User: A glutamine juts from a helix of my target, the addiction module toxin RelE from Sphingobacteriaceae, and a 72-residue minibinder lies across it.

The target is: MKKKITIIPFEEHNACNLFSIRIDDDECEMMKFANKLIKDEKRDDLQKIAHQFAKIGEFGAEERFFRPAGKFKDNVWELPRHYIVKSNYRLYCLRYGTSVVILGNGGLKETRTYQEEPELHKFVILLQTIDEKIKQLIIKGKLSIANKQITGKLEFFI

The starting binder is: MTEEEREQLRKAIEEAREALRRGDPEAIFSEDIFEGFLIYMRHPARSDPLLREFYRLRYKNIKRLERRRRRR

The two are predicted to dock like this:
């Protein structure tokens, strides 16, 4: 069954704009992640992660804020870096250069890799699928990523 | 947004303004501003003027906090 993906503006900043993802008519993926942390009484960690969004926005989505999460030359990354938060909660996202970040979902990472966590693996696979669709739309001239903006066809099926 | 969310957001806005006036950007970690941020996350379309004003004030406080850290 196809899922409707909507790319939604989230935070606009000096060097990088952040976006979120809505699947069908659900809460956006970032809010689903935030609710997990609130439910697990990790509000302090959520605030630290949100502060990272502001840093990324101010300085740009430089690799130092992230760890690689996907395959080679994949746009899927993990945040935050170790020692930013005390818990093992990790959020997955797409990076396009240093000026655009699309925030996905995440969860508790108790293993060395997301592949050993079925829930986290699902979040990464979803982002890889969305990244491939974005690439196709760019090639067809139906979507553009430039000047910190994502313009064109921001609603699509995967 | 609900009217309850609007009222909470007004409280967060007022506190963020006061943080700028008194030069205390760490106030962004206060309970009221954090509750405002949660409301902000629920409404990413930012159609409401209160959401835009809250975002603007929060961002100003964050910039001030980051400038303090760079002085080392």
């Amino acid at each position: 069954m196809k899922k409707k993906i909507t790319i939604i503006p989230f935070e606009e900043h000096n060097a990088c704009n952040l976006f979120s993802i809505r699947i069908d008519d659900d809460e956006c993926e970032m809010m689903k992640f935030a609710n997990k942390l609130i439910k697990d009484e990790k509000r302090d960690d959520l605030q630290k992660i949100a502060h990272q969004f502001a840093k990324i926005g101010e300085f740009g989505a430089e690799e130092r804020f992230f760890r690689p999460a996907g395959k080679f030359k994949d746009n899927v990354w993990e945040l935050p870096r170790h020692y930013i938060v005390k818990s093992n909660y990790r959020l997955y996202c797409l990076r396009y250069g240093t000026s655009v970040v699309i925030l996905g979902n995440g969860g508790l990472k108790e293993t060395r890799t997301y592949q050993e966590e079925p829930e986290l693996h699902k979040f990464v696979i979803l982002l890889q699928t969305i990244d491939e669709k974005i690439k196709q739309l760019i090639i067809k001239g139906k979507l553009s990523i430039a000047n910190k903006q994502i313009t064109g066809k921001l609603e699509f099926f995967i | 947004m609900t009217e309850e969310e609007r009222e909470q957001l007004r409280k967060a806005i007022e506190e963020a303004r006061e943080a700028l006036r008194r030069g205390d950007p760490e106030a962004i970690f206060s309970e009221d501003i954090f509750e405002g941020f949660l409301i902000y996350m629920r409404h990413p379309a930012r159609s409401d003027p209160l959401l835009r004003e809250f975002y603007r004030l929060r961002y100003k406080n964050i910039k001030r906090l980051e400038r303090r850290r760079r002085r080392r």

How does the binder sit?

Advisor: Structures and outcomes here are all computed, with no assay behind them. That glutamine, Q47, shares a helical face with the target's R43, A50, H51 and A54. The binder covers it mainly with its third and fourth helices, also reaching the target's M31 and the stretch from F10 to H13. Replacements are always in the binder, and each variant is built on and compared with the best design so far.

User: Binder R70, in the fourth helix, rests on target F59. Is R70E likely to gain or lose affinity?

Advisor: Likely neither; predicted affinity holds. The glutamate only grazes F59, and binder M41 loses target A34. Tolerance of a charge reversal suggests this position contributes little. The starting design stays.

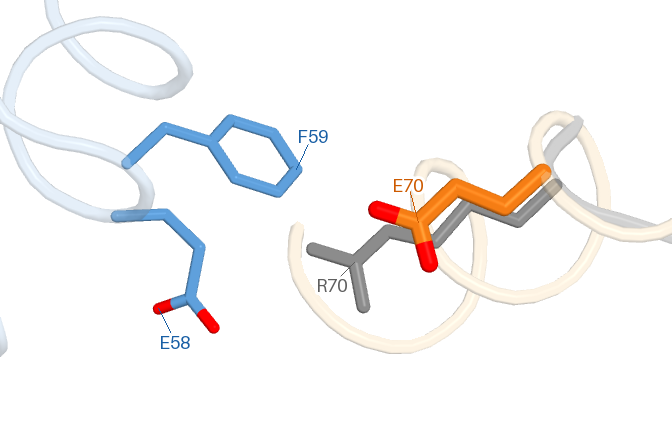
R70E near target E58 and F59, with the old side chain gray, the new one orange and target residues blue. Only one of the repeated predictions is pictured each time, with dashes for its possible hydrogen bonds; the text counts only contacts that most of the models share.

User: Binder F29, in the second helix, lies against target Q47. Is binding up, down or flat after F29Y?

Advisor: Up, in the prediction. The ring still lies on Q47 and now hydrogen-bonds to target H51. The added hydroxyl probably gains a polar partner without sacrificing packing. This becomes the best design so far.

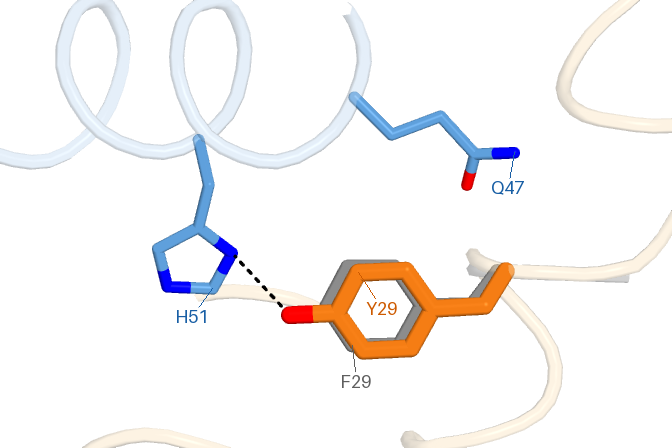
F29Y with target Q47 and H51.

User: Binder R42 touches target M31, R46 bonds to the backbone of target P9 and F10, and Y55 contacts target E11 through H13. Does R42I/R46K/Y55M weaken or strengthen binding?

Advisor: It weakens predicted binding greatly. No reliable pose emerges, so new contacts cannot be read. Losing the arginine and tyrosine hydrogen bonds may matter, but no single replacement can be blamed.

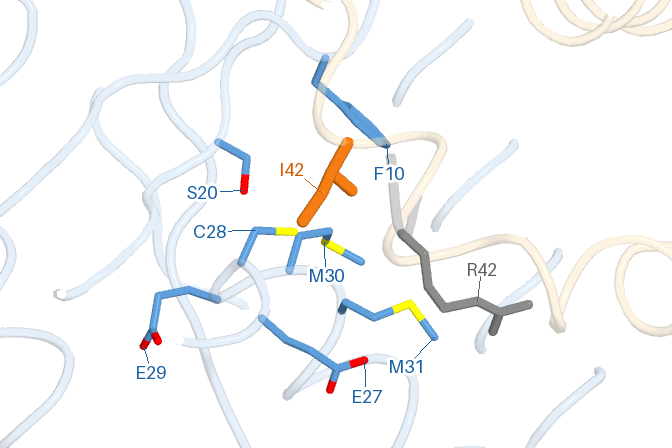
R42I, laid onto the earlier pose, near target F10, M30 and M31.

User: Binder Y55 packs against target E11 and H13, and hydrogen-bonds to H13 and the E12 backbone. Does Y55K alone bind less or more avidly?

Advisor: Less avidly, as modelled. The lysine finds no lasting partner, and binder Y40 loses target F10. In this pose, a flexible chain apparently cannot replace the ring, despite the glutamates nearby. Y55 stays.

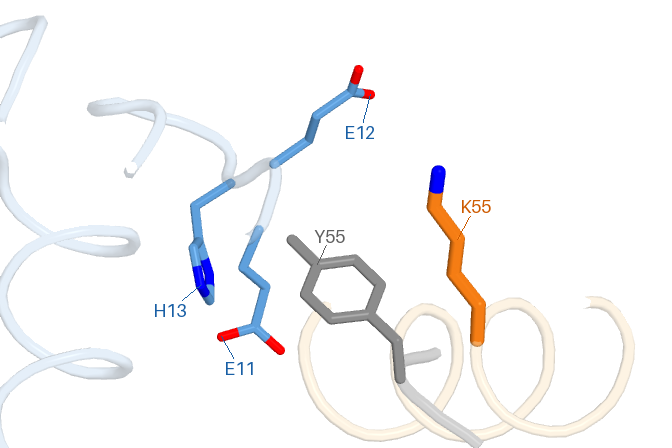
Y55K with target E11, E12 and H13.

User: Binder F34 sits on target R43, L46 and Q47; Y59 on H13, A54 and E58; and I62 on H51 and A54. If we make F34E/Y59K/I62G, do we lose affinity?

Advisor: Yes, predicted affinity falls sharply, and the binder has no dependable placement. Three packing side chains go at once, and glycine can destabilize a helix, so several causes are plausible.

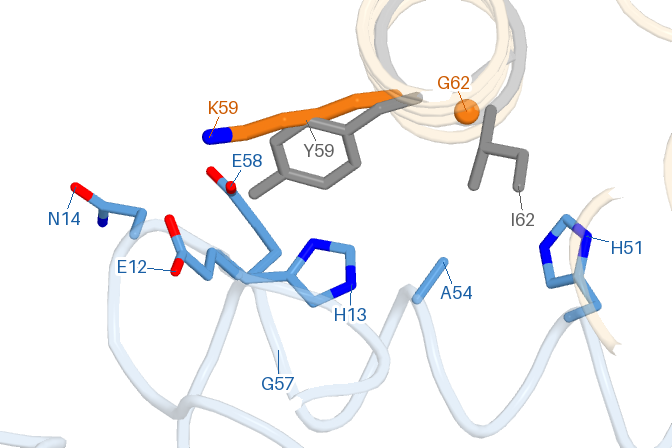
Y59K and I62G, laid onto the earlier pose, near target H13, H51, A54 and E58.

User: Binder Y59 covers target H13, A54 and E58, also hydrogen-bonding to E58. Would you label Y59R a gain, a loss or neutral?

Advisor: A predicted loss. The arginine bonds to target N14 instead, and binder Y55 loses its hold on H13. Binder Y29 gains a backbone bond to Q47, but that seems too little to replace the flat ring's packing. Y59 stays.

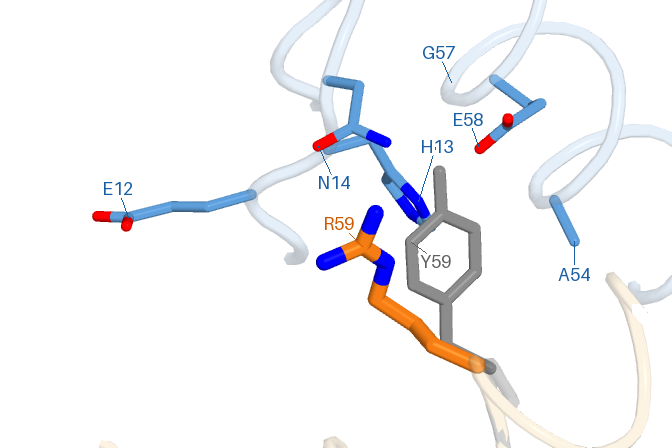
Y59R with target H13, N14, A54 and E58.

User: Binder R42, in the third helix, leans on target M31. Is R42W likely to gain or lose affinity?

Advisor: It is predicted to lose a great deal, with no trustworthy pose left. The rigid indole may not fit, or the positive charge may matter near target E27. The one modest contact doesn't explain so large an effect.

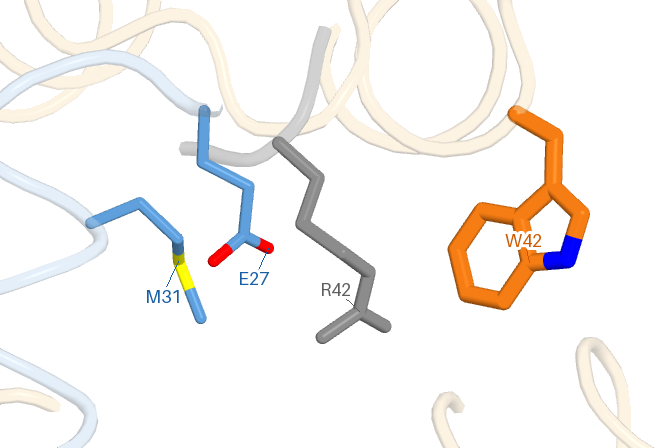
R42W, laid onto the earlier pose, with target E27 and M31.

User: Binder R46, in a loop, packs on target F10 and bonds to the P9 and F10 backbone, while K63 touches target E58. Up, down or flat after R46F/K63I?

Advisor: Far down, by prediction, and the pose is uncertain. Phenylalanine cannot donate arginine's hydrogen bonds, and isoleucine removes a charge beside a glutamate. Either could be responsible.

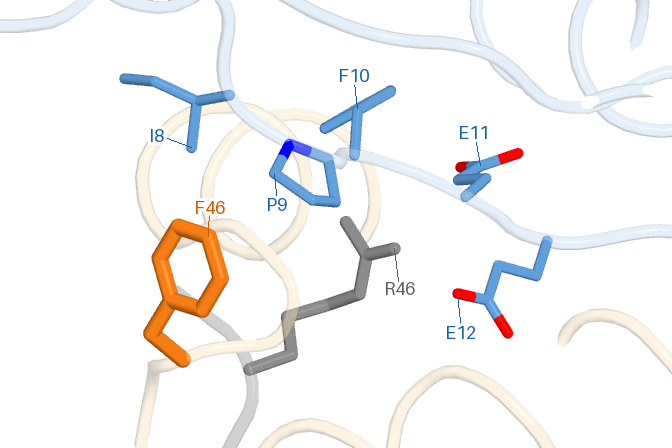
R46F, laid onto the earlier pose, beside target I8 through E12.

User: Binder E31 forms a salt bridge with target R43, F37 touches target F10 and A50, and I62 touches target H51 and A54. Does E31D/F37L/I62Y weaken or strengthen binding?

Advisor: It strengthens modelled binding, and the pose shifts. D31 keeps the bridge, L37 lies on Q47 and A50, and Y62 on H51 and target K55. Binder F34 gains target I38, though the Y29 bond to H51, the E35 bridge to R43 and the Y40 bond to F10 disappear. A smaller side chain at 37 and a larger one at 62 may reseat the helices, but the credit cannot be divided. All three carry forward.

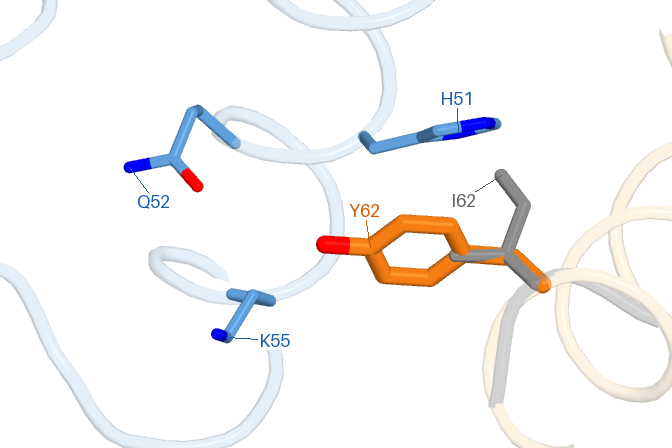
I62Y with target H51, Q52 and K55, the old binder laid onto the new pose.

User: Binder Y55 now contacts target H13 and A54, and binder E66 pairs with target K55. Does Y55K/E66D bind less or more avidly?

Advisor: More avidly, the prediction says. The binder's new lysine bonds to the target's E12 backbone. D66 keeps the salt bridge and adds a hydrogen bond to H51. Binder Y29 regains H51 and reaches target K48, while Y59 loses target E58. Y55K hurt earlier, so either the shifted pose accommodates it or E66D outweighs its cost. Both enter the best design so far.

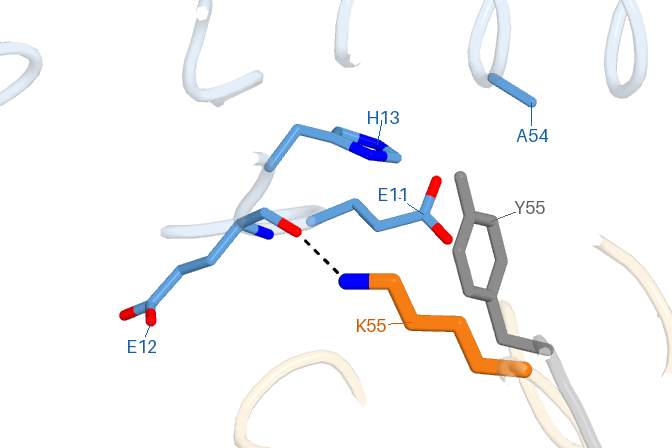
Y55K with target E11, E12, H13 and A54.

User: Binder Y29 contacts target Q47, K48 and H51; F34 sits among target I38, R43, L46 and Q47; and L65 touches H51. If we make Y29L/F34W/L65V, do we lose affinity?

Advisor: Yes, heavily in the prediction, with no credible pose. Leucine lacks the hydroxyl, tryptophan may crowd the space that phenylalanine fills, and valine is shorter and less suited to helices. Their shares are unknown.

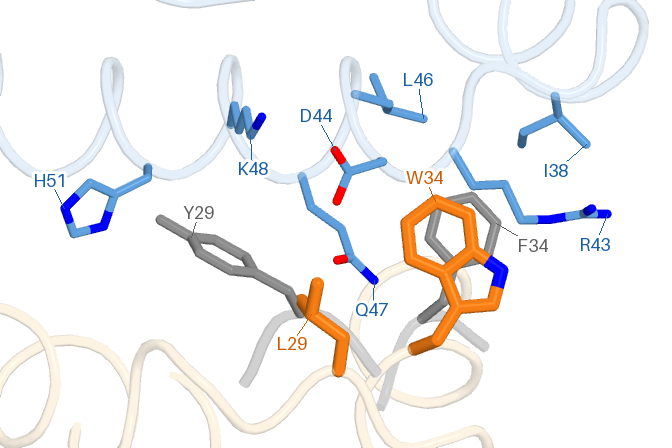
F34W and Y29L near target I38, R43, L46, Q47 and H51.

User: Binder I28 grazes target Q47, D31 is now only just in reach of target R43, and L38 meets target I38. Is I28M/D31I/L38I a gain, a loss or neutral?

Advisor: A large predicted loss. M28 makes a backbone bond to Q47 as Y29 loses its own, I31 grazes R43, and the isoleucine at 38 keeps the same partner. Binder R46 gains a bridge to target E12, and Y59 loses a bond to target E11. Removing the acid near R43 may hurt, but these contacts hardly explain the size of the drop.

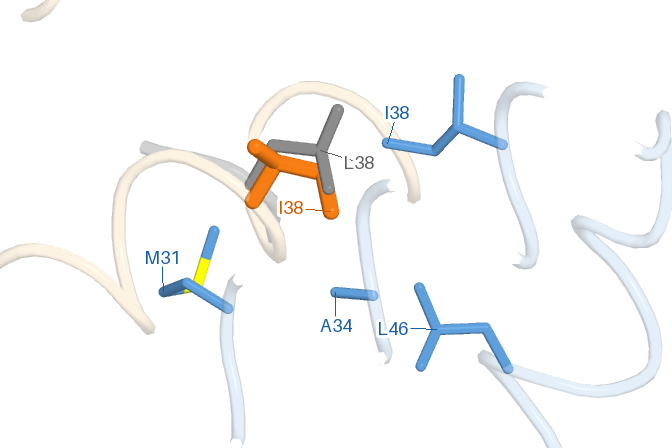
L38I with target M31, A34, I38 and L46.

User: Binder R58, in the fourth helix, has a salt bridge to target E11. Is R58Q likely to gain or lose affinity?

Advisor: Likely to gain, as computed. The glutamine hydrogen-bonds to target Q47 instead. Binder I28 also engages Q47, while Y29 reaches target D44 and gives up H51, and both Y29 and S30 lose backbone bonds to Q47. An amide meeting the central glutamine may be worth more than the old bridge. Q58 carries forward.

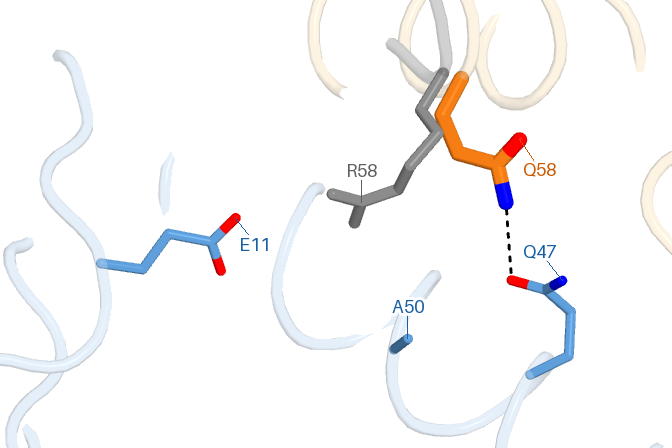
R58Q with target E11, Q47 and A50.

User: Binder L38 touches target I38, K63 pairs with target E58, and R69 skims target H51. Up, down or flat after L38I/K63R/R69E?

Advisor: Flat, by prediction. The isoleucine keeps its contact, R63 only brushes E58, and E69 has no regular partner. Binder M41 gains target A50, while R42 loses M31. L38I is tolerated here, which points suspicion for the earlier drop toward I28M or D31I. The best design so far is unchanged.

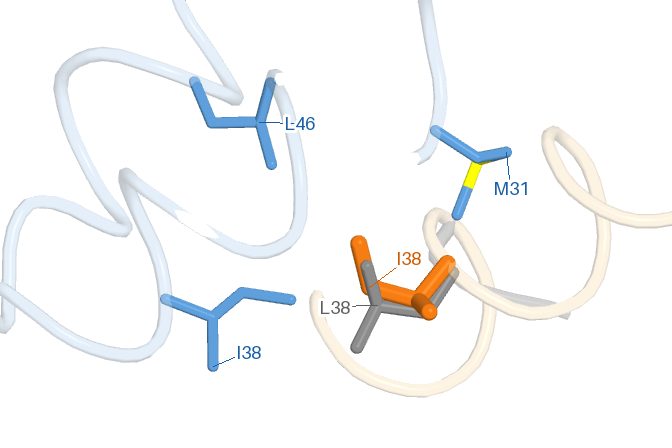
L38I with target M31, I38 and L46.

User: Binder M41 nestles against target F10, M31 and L46. Does M41L weaken or strengthen binding?

Advisor: Neither; predicted binding is steady. Leucine keeps F10 and L46 and trades M31 for M30. This greasy patch seems to accept either medium-sized hydrophobic side chain. M41 stays.

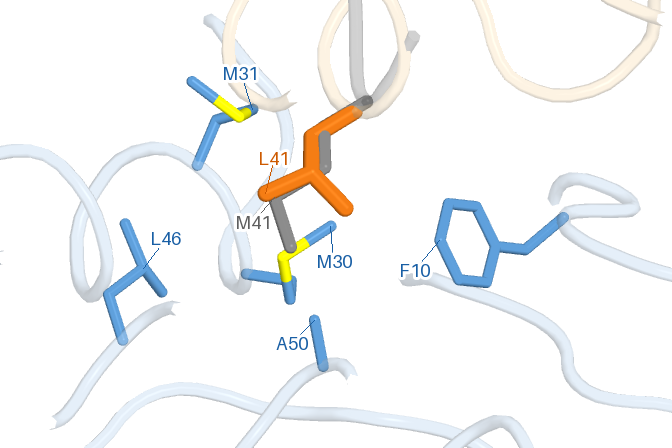
M41L with target F10, M30, M31, L46 and A50.

User: Binder A45, in a loop, has no regular target partner, and K63 bridges to target E58. Does A45V/K63R bind less or more avidly?

Advisor: About equally, as modelled. V45 also stays clear of the target, R63 only brushes E58, and binder R46 gains a bond to the F10 backbone. The bridge to E58 appears dispensable, at least with the charge kept. Neither replacement is retained.

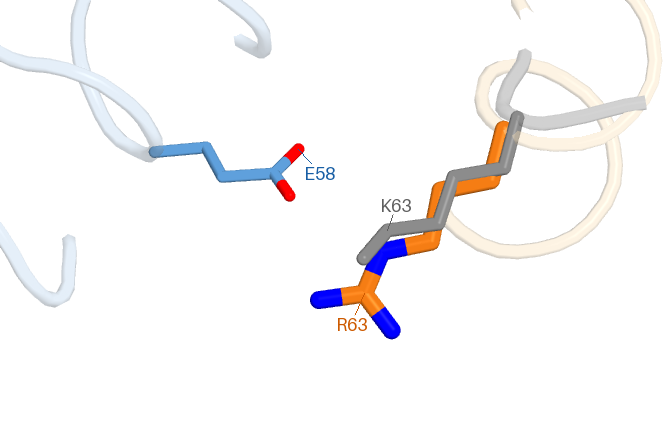
K63R with target E58.

User: Binder P44 skims target P9 and F10, binder K55 touches target E11, and D66 holds target H51 and K55. If we make P44I/K55A/D66S, do we lose affinity?

Advisor: Yes, predicted affinity drops steeply, and no convincing pose remains. Serine cannot form the salt bridge, alanine has little reach, and losing proline may loosen the loop. Any of these could contribute.

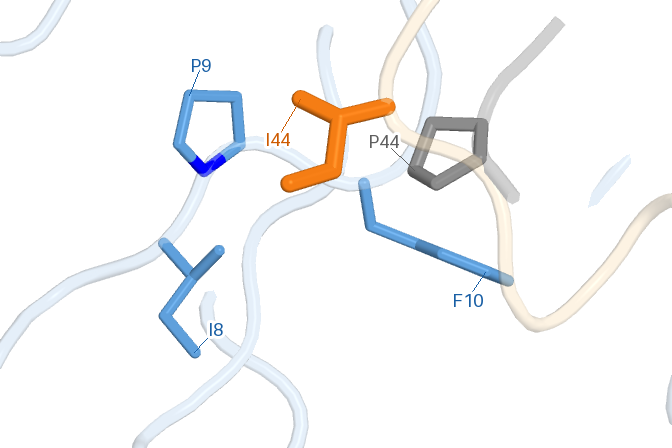
P44I with target I8, P9 and F10.

User: Binder S30 grazes target R43, L37 lies on target Q47 and A50, and D66 binds target H51 and K55. Is S30A/L37T/D66E a gain, a loss or neutral?

Advisor: A large predicted loss, with the placement unresolved. Glutamate at 66 was compatible with earlier designs, so the smaller, more polar threonine at 37 is a reasonable suspect, though it is never tested alone.

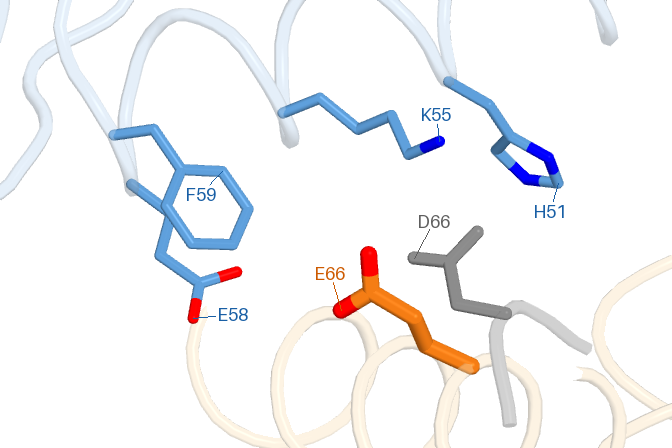
D66E with target H51, K55, E58 and F59.

User: Which design comes out best overall?

Advisor: The one carrying F29Y/E31D/F37L/Y55K/R58Q/I62Y/E66D. It is predicted to bind far better than the start, with a confidently modelled interface.

Its sequence is: MTEEEREQLRKAIEEAREALRRGDPEAIYSDDIFEGLLIYMRHPARSDPLLREFKRLQYKNYKRLDRRRRRR

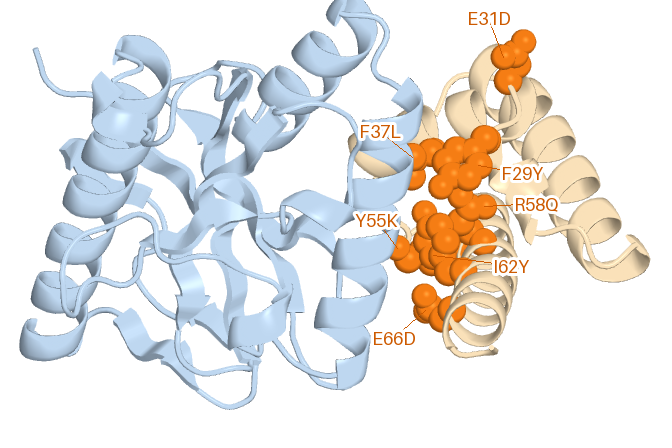
The final complex, with the target pale blue, the binder pale orange and side chains that differ from the start as orange spheres.

User: What does this target want from a binder?

Advisor: The predictions favor surrounding target Q47 with packing and neutral hydrogen-bonding groups. Tyrosine at binder 29 and glutamine at 58 each help on their own, and I28, L37 and Y62 complete that cluster. Binder F34, L38 and M41 cover the hydrophobic patch of target F10, M31, I38 and L46, with leucine also acceptable at 41. Binder Y59 supplies a ring against target H13 and A54. Aspartates at 31 and 66 face target R43 and K55, though both arrive alongside other replacements.

The predictions disfavor tryptophan in place of binder R42 and arginine in place of Y59. Variants that alter binder F34 or R46, or remove the acid at 31 or 66, also fare badly, but always with other changes present. Binder 45, 69 and 70 look permissive. Lysine at binder 55 depends on its setting, so a replacement is best judged with the pose and neighbors it will actually have.